# Mutating a minibinder against an archease domain-containing protein

The surface this binder covers is a helical face rich in acidic side chains, with an exposed tyrosine and a small alanine and threonine patch, plus the neighboring loops and strands. It belongs to an archease domain-containing protein from Bacteria division TA06. Nothing here is measured: both the structures and the outcomes are computed predictions.

Target sequence: MGSYEVLEHTADLSLTIHGTTLEDLFATAARAMFECLVDIGSISASVEMDIHVVNGDEGVEELLVEWLRELLYRLATDEMLFCRFDIGRLSDREVVARCAGELVDPERHRLRTEIKSVTYHDLEVRQEPRGWVAHVLFDI

Starting binder, 68 residues: MTKEDLAEVREATLELVRTYHKAVGNQLTLEARDFLTGVFRDARNIFMDNGGPAEWKSLRAELKAIIQ

Predicted starting complex, target first:
Amino acid sequence: MGSYEVLEHTADLSLTIHGTTLEDLFATAARAMFECLVDIGSISASVEMDIHVVNGDEGVEELLVEWLRELLYRLATDEMLFCRFDIGRLSDREVVARCAGELVDPERHRLRTEIKSVTYHDLEVRQEPRGWVAHVLFDI
Amino acid sequence: MTKEDLAEVREATLELVRTYHKAVGNQLTLEARDFLTGVFRDARNIFMDNGGPAEWKSLRAELKAIIQ
Repeated sequence: MGSYEVLEHTADLSLTIHGTTLEDLFATAARAMFECLVDIGSISASVEMDIHVVNGDEGVEELLVEWLRELLYRLATDEMLFCRFDIGRLSDREVVARCAGELVDPERHRLRTEIKSVTYHDLEVRQEPRGWVAHVLFDI
Repeated sequence: MTKEDLAEVREATLELVRTYHKAVGNQLTLEARDFLTGVFRDARNIFMDNGGPAEWKSLRAELKAIIQ
């Protein structure tokens, strides 16, 4: 009988994120994602934008992915880099946030890597005695 | 890539997004968001590499107009 191997042609980026509250977890996940993309210290918080994500009925893990994907969508379509994430309201169905950042400037912002997607692979959000932990995999 | 080739890719990209947006409407499902993220990312790479910042900025504005 034959066999085969699957060869990895791009690296995945796996993160473990910790937050003291669920809101802190979501903000920290967003900050971590942008730090993977660019030196977040190079981003000026000169433009503010309201972000509202509604997840019909899938729960907090799916909401986290949708939150991160919305930010990635804004980067792709509006060329907005974010560096501040103020979560105003968060439930298992909804994130309401005010985010700050600026338009990409190729002379000041040097992109480190490209994130193709935020995946559901091994996705987990867990409450622990000292706060919250999430595991997220980015396709790069 | 020739200037004529880039113009053809530009028009094909716009038509792809127009057709997609007409099919799915204004409701941004998770799948629609991922698709558009990919299209904008790939178009940026092609047009920055072959046309430059002004060419990409022009295309991005037209793409944005379609999906708003």

The binder's second helix makes most of the contacts, running from target Glu66 and Arg69, past Tyr73, to Ala76 and Glu114. Its third helix meets target Thr77, Asp78 and Glu79. Each step mutates the running best, initially the starting binder, and only improvements are carried forward.

## Step 1: Leu30Glu and Leu36Ile

The predicted verdict on Leu30Glu with Leu36Ile is neutral. Both sit in the second helix. Binder Leu30 rests against target Glu66, Arg69 and Tyr120. Glutamate forms a salt bridge to Arg69 and a hydrogen bond to Tyr120, but lies near target Glu58 and Glu66, where repulsion may cancel the benefit. Isoleucine keeps leucine's contact with target Tyr73. Neither mutation is kept.

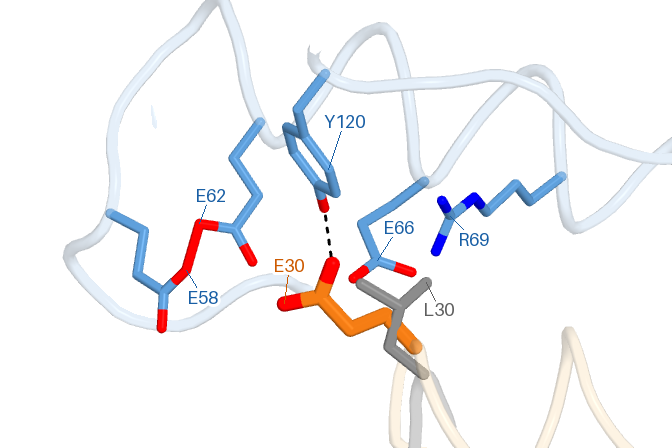
Leu30Glu, with the old side chain gray, the new one orange, and target Glu58, Glu62, Glu66, Arg69 and Tyr120 blue. The close-ups each come from a single predicted structure, whose polar contacts are dashed; the text counts only contacts that most of the models share.

## Step 2: Trp56Tyr

Judged against the running best, Trp56Tyr gives weaker predicted binding. In the binder's third helix, tryptophan's ring NH donates a hydrogen bond to target Glu79. Tyrosine only grazes target Ala76 and Glu79, suggesting that its hydroxyl is poorly placed to take over. Tryptophan stays.

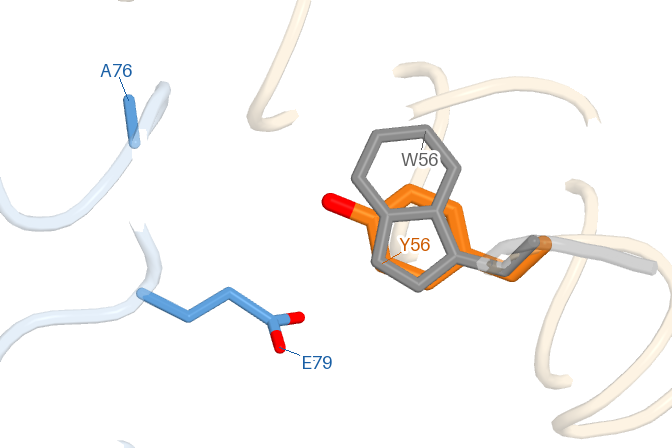
Trp56Tyr beside target Ala76 and Glu79.

## Step 3: Leu30Pro

Applied to the running best, Leu30Pro strongly favors modelled binding and is carried forward. Proline keeps the contact with target Glu66 but gives up Arg69 and Tyr120. Binder Arg33 gains a salt bridge to target Glu66, while binder Asp34 and Thr37 lose their packing against target Arg69 and Ala76, respectively. Proline often suits the start of a helix, but the contacts alone do not explain so large a gain.

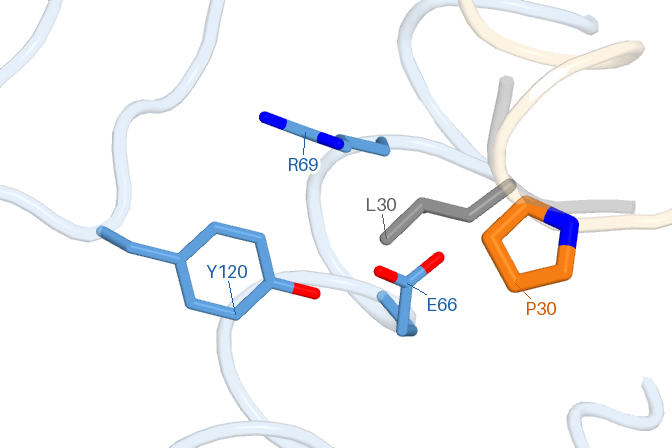
Leu30Pro with target Glu66, Arg69 and Tyr120.

## Step 4: Arg33His

Arg33His is predicted to weaken binding sharply. From the second helix, binder Arg33 pairs with target Glu66 and Glu70 and leans on Tyr73. Histidine still touches Tyr73 and hydrogen-bonds to Glu70, but both salt bridges go. Being short and mostly uncharged, it is probably a poor partner for this acidic patch, and arginine stays.

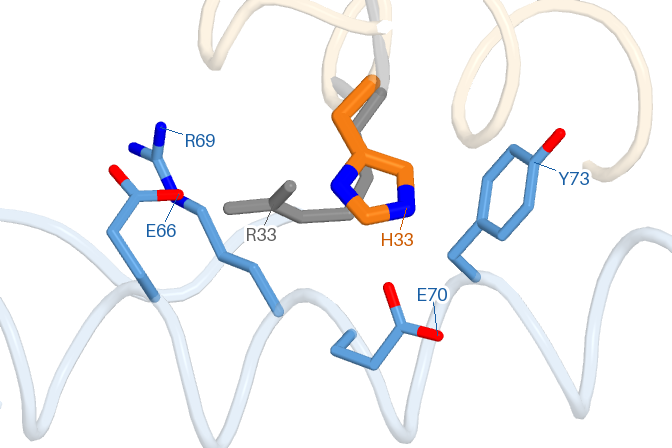
Arg33His among target Glu66, Arg69, Glu70 and Tyr73.

## Step 5: Phe40Thr and Arg41Ser

For Phe40Thr with Arg41Ser, the computed verdict is a large loss. In the second helix, binder Phe40 covers target Ala76 and Thr77, while binder Arg41 lies along target Glu114 and Lys116 and hydrogen-bonds to the latter's backbone. The variant cannot be placed reliably on the target, so its contacts are unknown. The pair is dropped, and neither mutation can take the blame alone.

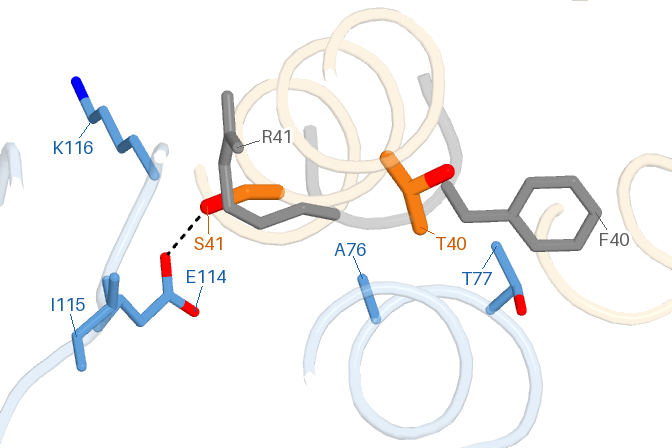
Phe40Thr and Arg41Ser with target Ala76, Thr77, Glu114, Ile115 and Lys116.

## Step 6: Asp34Tyr

Compared with the running best, Asp34Tyr improves predicted binding and is adopted. By now binder Asp34, in the second helix, only brushes target Arg69 and Ser117. Tyrosine lies against Arg69, and binder Arg33 picks up a contact there too. The likely benefit is a larger side chain that can pack along the target's arginine.

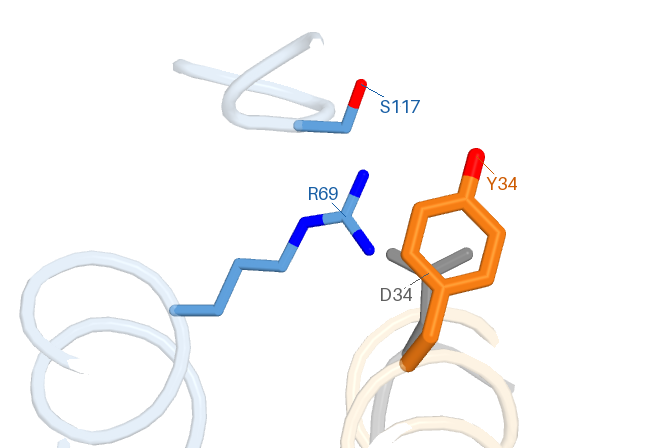
Asp34Tyr next to target Arg69 and Ser117.

## Step 7: Leu36Met

On the running best, Leu36Met disfavors modelled binding and is discarded. Both side chains rest on target Tyr73, so the contacts offer no clear explanation. Methionine's more flexible chain may simply cost more to hold in place.

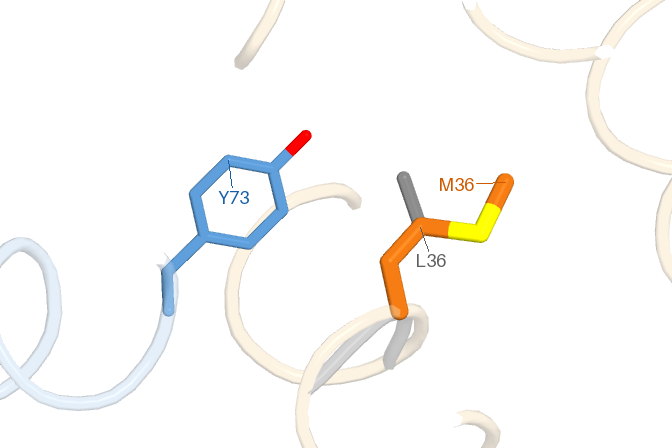
Leu36Met against target Tyr73.

## Step 8: Leu36Glu

The calculation predicts much weaker binding for Leu36Glu. Glutamate keeps leucine's contact with target Tyr73 and even adds a hydrogen bond to it. Around it, however, binder Leu28 leaves that ring, and binder Arg33 loses target Glu66 and Arg69 while approaching the like-charged target Arg74. A charge in this hydrophobic spot seems to unsettle its neighbors, and leucine stays.

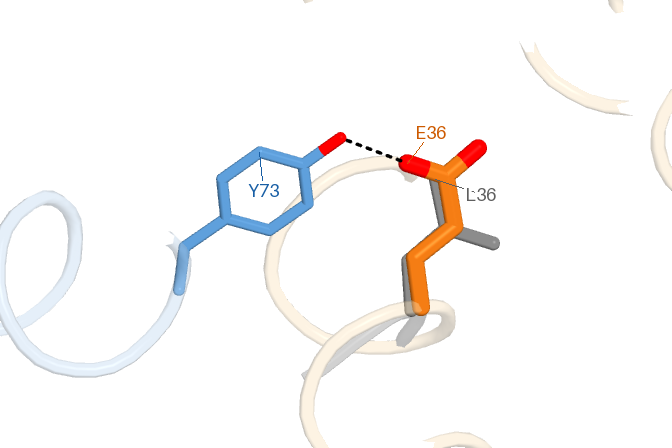
Leu36Glu beside target Tyr73.

## Step 9: Tyr34Met

Tyr34Met gets a neutral verdict in the prediction, so tyrosine remains. Methionine lies against target Arg69 just as tyrosine does, which suggests that this contact does not need an aromatic ring.

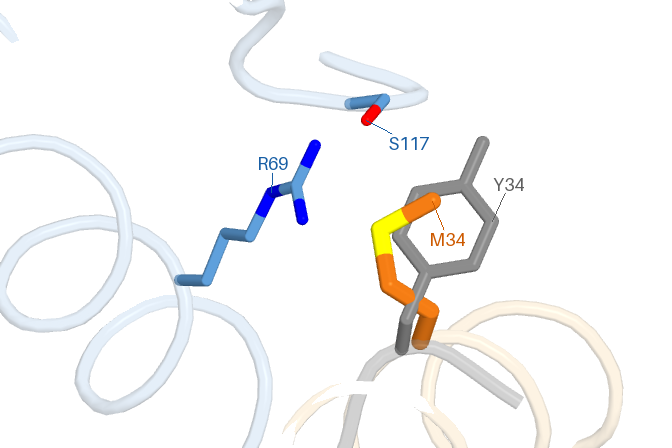
Tyr34Met with target Arg69 and Ser117.

## Step 10: Pro30His

Judged against the running best, Pro30His makes little difference to predicted binding. Histidine keeps the contact with target Glu66 and adds a hydrogen bond to the backbone of target Val54. Elsewhere, gains and losses may offset each other: binder Tyr34 and Lys64 gain contacts with target Ser117 and Thr77, respectively, but binder Leu28 loses target Tyr73, and binder Arg33 loses target Glu66 and Arg69. Proline stays.

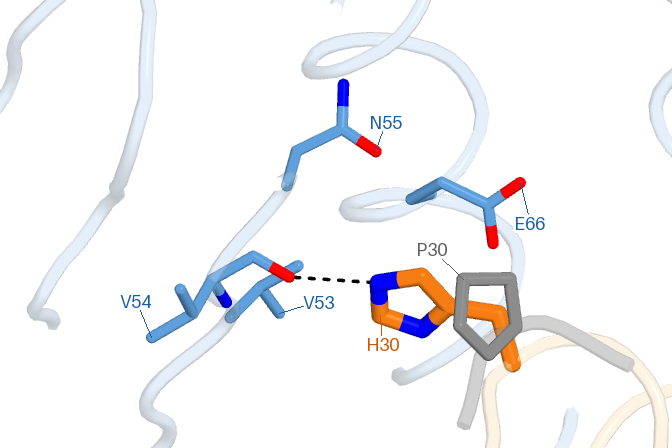
Pro30His near target Val53, Val54, Asn55 and Glu66.

## Step 11: His21Trp and Lys57Gln

Applied together, His21Trp and Lys57Gln favor predicted binding, and both are carried forward. Binder position 21, in the first helix, makes no lasting target contact before or after. In the third helix, binder Lys57 has none either, whereas glutamine hydrogen-bonds to target Glu79. That bond is a plausible contributor, but neither mutation is tested alone, so the credit belongs to the pair.

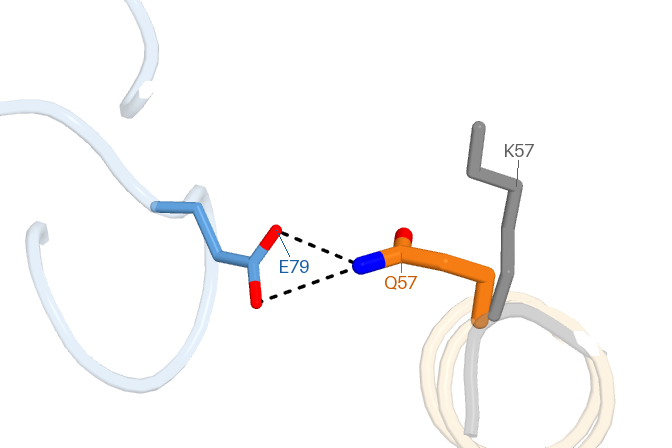
Lys57Gln beside target Glu79.

## Step 12: Tyr34Gln

Tyr34Gln is predicted to leave binding about the same and is not kept. Binder Tyr34 now rests on both target Arg69 and Ser117. Glutamine hydrogen-bonds to both and preserves the packing against Arg69. Tyrosine, methionine and glutamine are all uncharged and longer than aspartate, which may be what matters here.

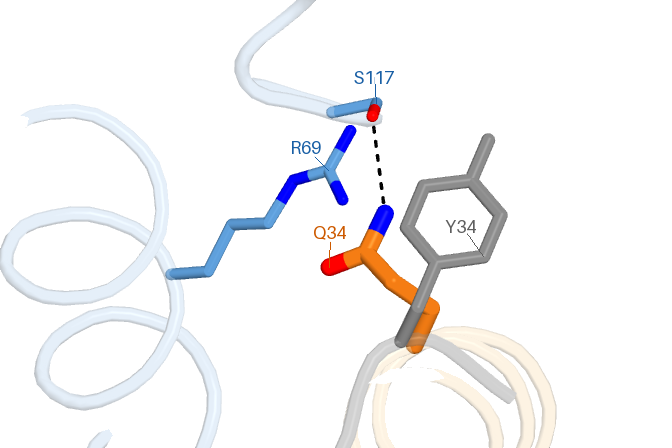
Tyr34Gln alongside target Arg69 and Ser117.

## Step 13: Lys64Glu

The computed verdict on Lys64Glu is a heavy loss. Binder Lys64, in the third helix, touches target Thr77 and forms a salt bridge with target Asp78. No trustworthy bound arrangement emerges for the variant, but reversing the charge presumably turns that attraction into repulsion. Lysine stays.

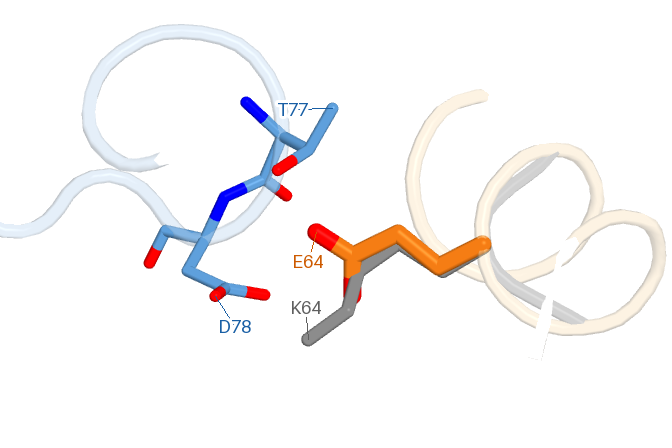
Lys64Glu, with the variant laid onto the earlier design's pose, near target Thr77 and Asp78.

## Step 14: Phe40Tyr and Arg60Phe

Relative to the running best, Phe40Tyr with Arg60Phe greatly diminishes predicted binding. Tyrosine still covers target Ala76 and Thr77. In the third helix, binder Arg60 supplies a salt bridge to target Glu79 and a hydrogen bond to the backbone of target Thr77. Phenylalanine lies across target Thr77, Asp78 and Glu79 but can make neither bond. That loss is a likely cause, although the added hydroxyl at binder position 40 could also hurt. Both mutations are dropped.

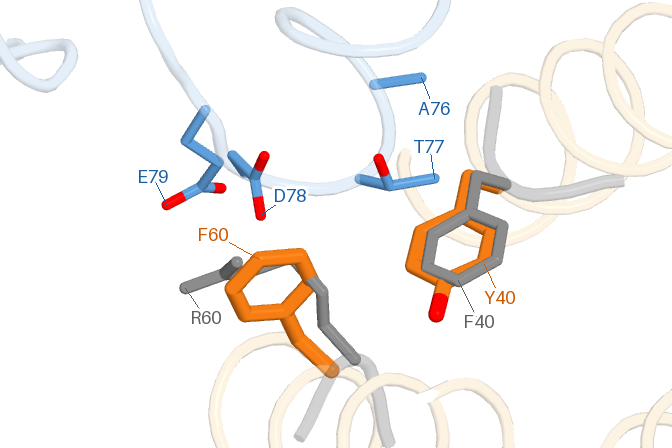
Phe40Tyr and Arg60Phe with target Ala76, Thr77, Asp78 and Glu79.

## Step 15: Pro30Val

Introduced into the running best, Pro30Val disfavors modelled binding. At this stage proline and valine alike only skim target Glu66, so the effect looks indirect: binder Arg33 loses its hold on target Glu66 and Arg69, and binder Leu36 comes off target Tyr73. Valine's branching near the backbone may suit this end of the helix poorly. Proline remains.

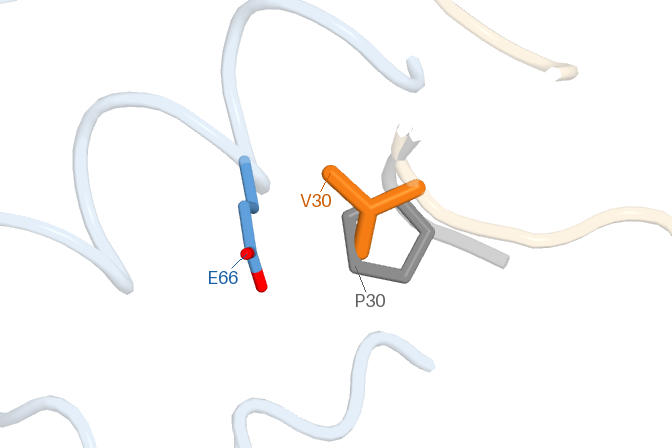
Pro30Val near target Glu66.

## Step 16: Arg33Lys

Arg33Lys is expected to leave binding essentially unchanged. Lysine retains the salt bridge to target Glu70 and the contact with Tyr73, though not arginine's reach to target Glu66 and Arg69. Binder Leu36 also loses target Tyr73. Set beside the histidine result, this suggests that a long, positively charged side chain is the main requirement. Arginine is retained.

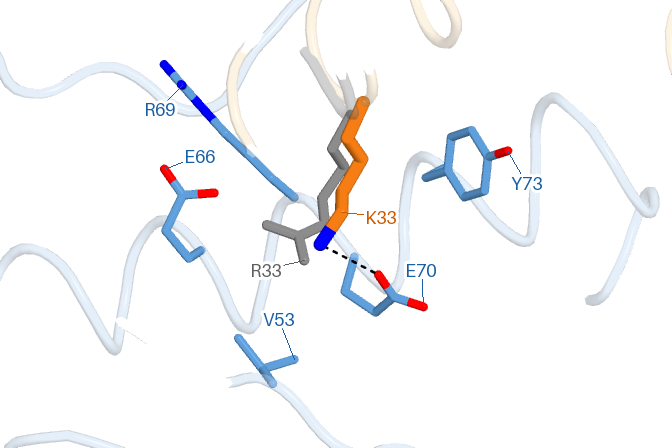
Arg33Lys with target Val53, Glu66, Arg69, Glu70 and Tyr73.

## Step 17: Leu28Ile

For Leu28Ile, the predicted verdict is neutral. From the loop before the binder's second helix, either isomer reaches target Tyr73, so the exact branching seems unimportant here. The running best keeps leucine.

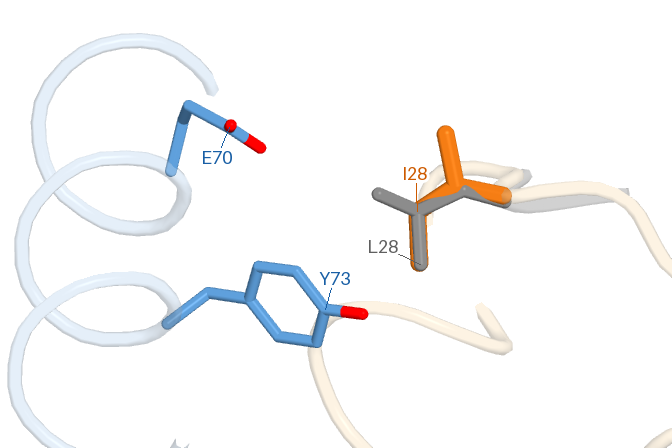
Leu28Ile beside target Glu70 and Tyr73.

## Step 18: Phe40Ala

Judged against the running best, Phe40Ala gives far weaker predicted binding and is rejected. Alanine still touches target Ala76 but no longer reaches Thr77, and binder Asn45 loses its hydrogen bond to target Glu114. This mutation isolates binder position 40, and suggests that the target's small side chains need a bulky partner to cover them.

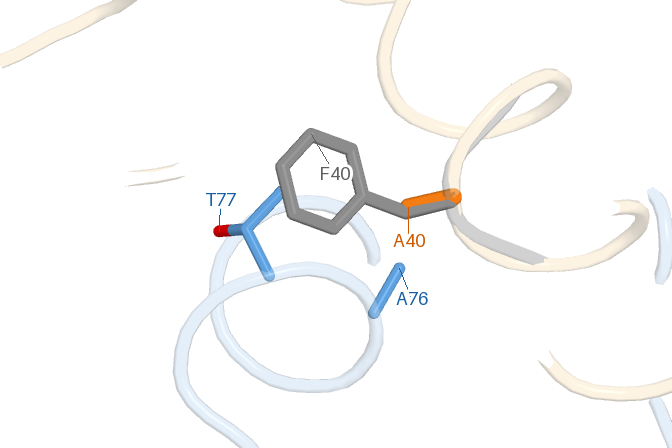
Phe40Ala against target Ala76 and Thr77.

## The resulting design

The overall best is the design from step 11, which carries His21Trp, Leu30Pro, Asp34Tyr and Lys57Gln. It is predicted to bind far better than the starting binder, and its interface is modelled with confidence.

Final sequence: MTKEDLAEVREATLELVRTYWKAVGNQLTPEARYFLTGVFRDARNIFMDNGGPAEWQSLRAELKAIIQ

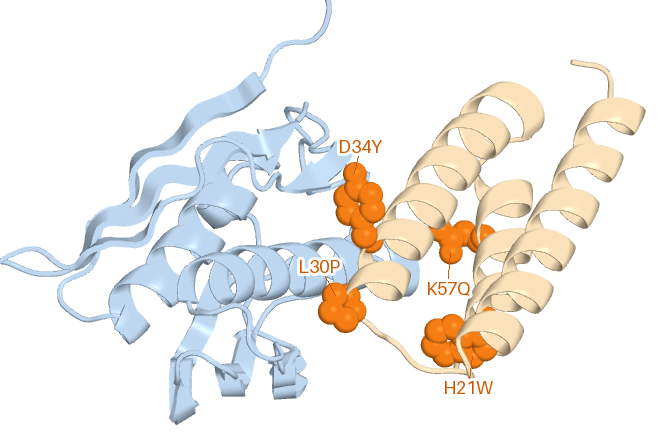
The whole final complex, with the target pale blue, the binder pale orange, and side chains that differ from the start as orange spheres.

## What this target wants from a binder

The predictions favor a hydrophobic center flanked by positive charge. In the center, binder Phe40 supplies bulk over target Ala76 and Thr77, while binder Leu28, Leu36 and Thr37 gather around target Tyr73. On one flank, binder position 33 does best with arginine or lysine facing target Glu70. On the other, binder Lys64 pairs with target Asp78, and binder Arg44, Trp56, Gln57 and Arg60 offer charges or hydrogen bonds to target Glu79. Binder Arg41 and Asn45 also engage target Glu114, though neither is tested alone.

At binder position 34, the predictions favor a longer uncharged side chain against target Arg69, whether tyrosine, methionine or glutamine. At binder position 30 they favor proline, with histidine about as good and leucine and valine behind. Binder Trp21 and Gln57 are supported only as a pair.

The binder changes to avoid, going by these predictions, are shrinking Phe40, reversing the charge of Lys64, putting histidine at position 33, replacing Leu36 with glutamate or methionine, exchanging Trp56 for tyrosine, and combining Phe40Tyr with Arg60Phe. An extra hydrogen bond does not by itself promise better predicted binding, so check what each mutation does to its neighbors' contacts as well.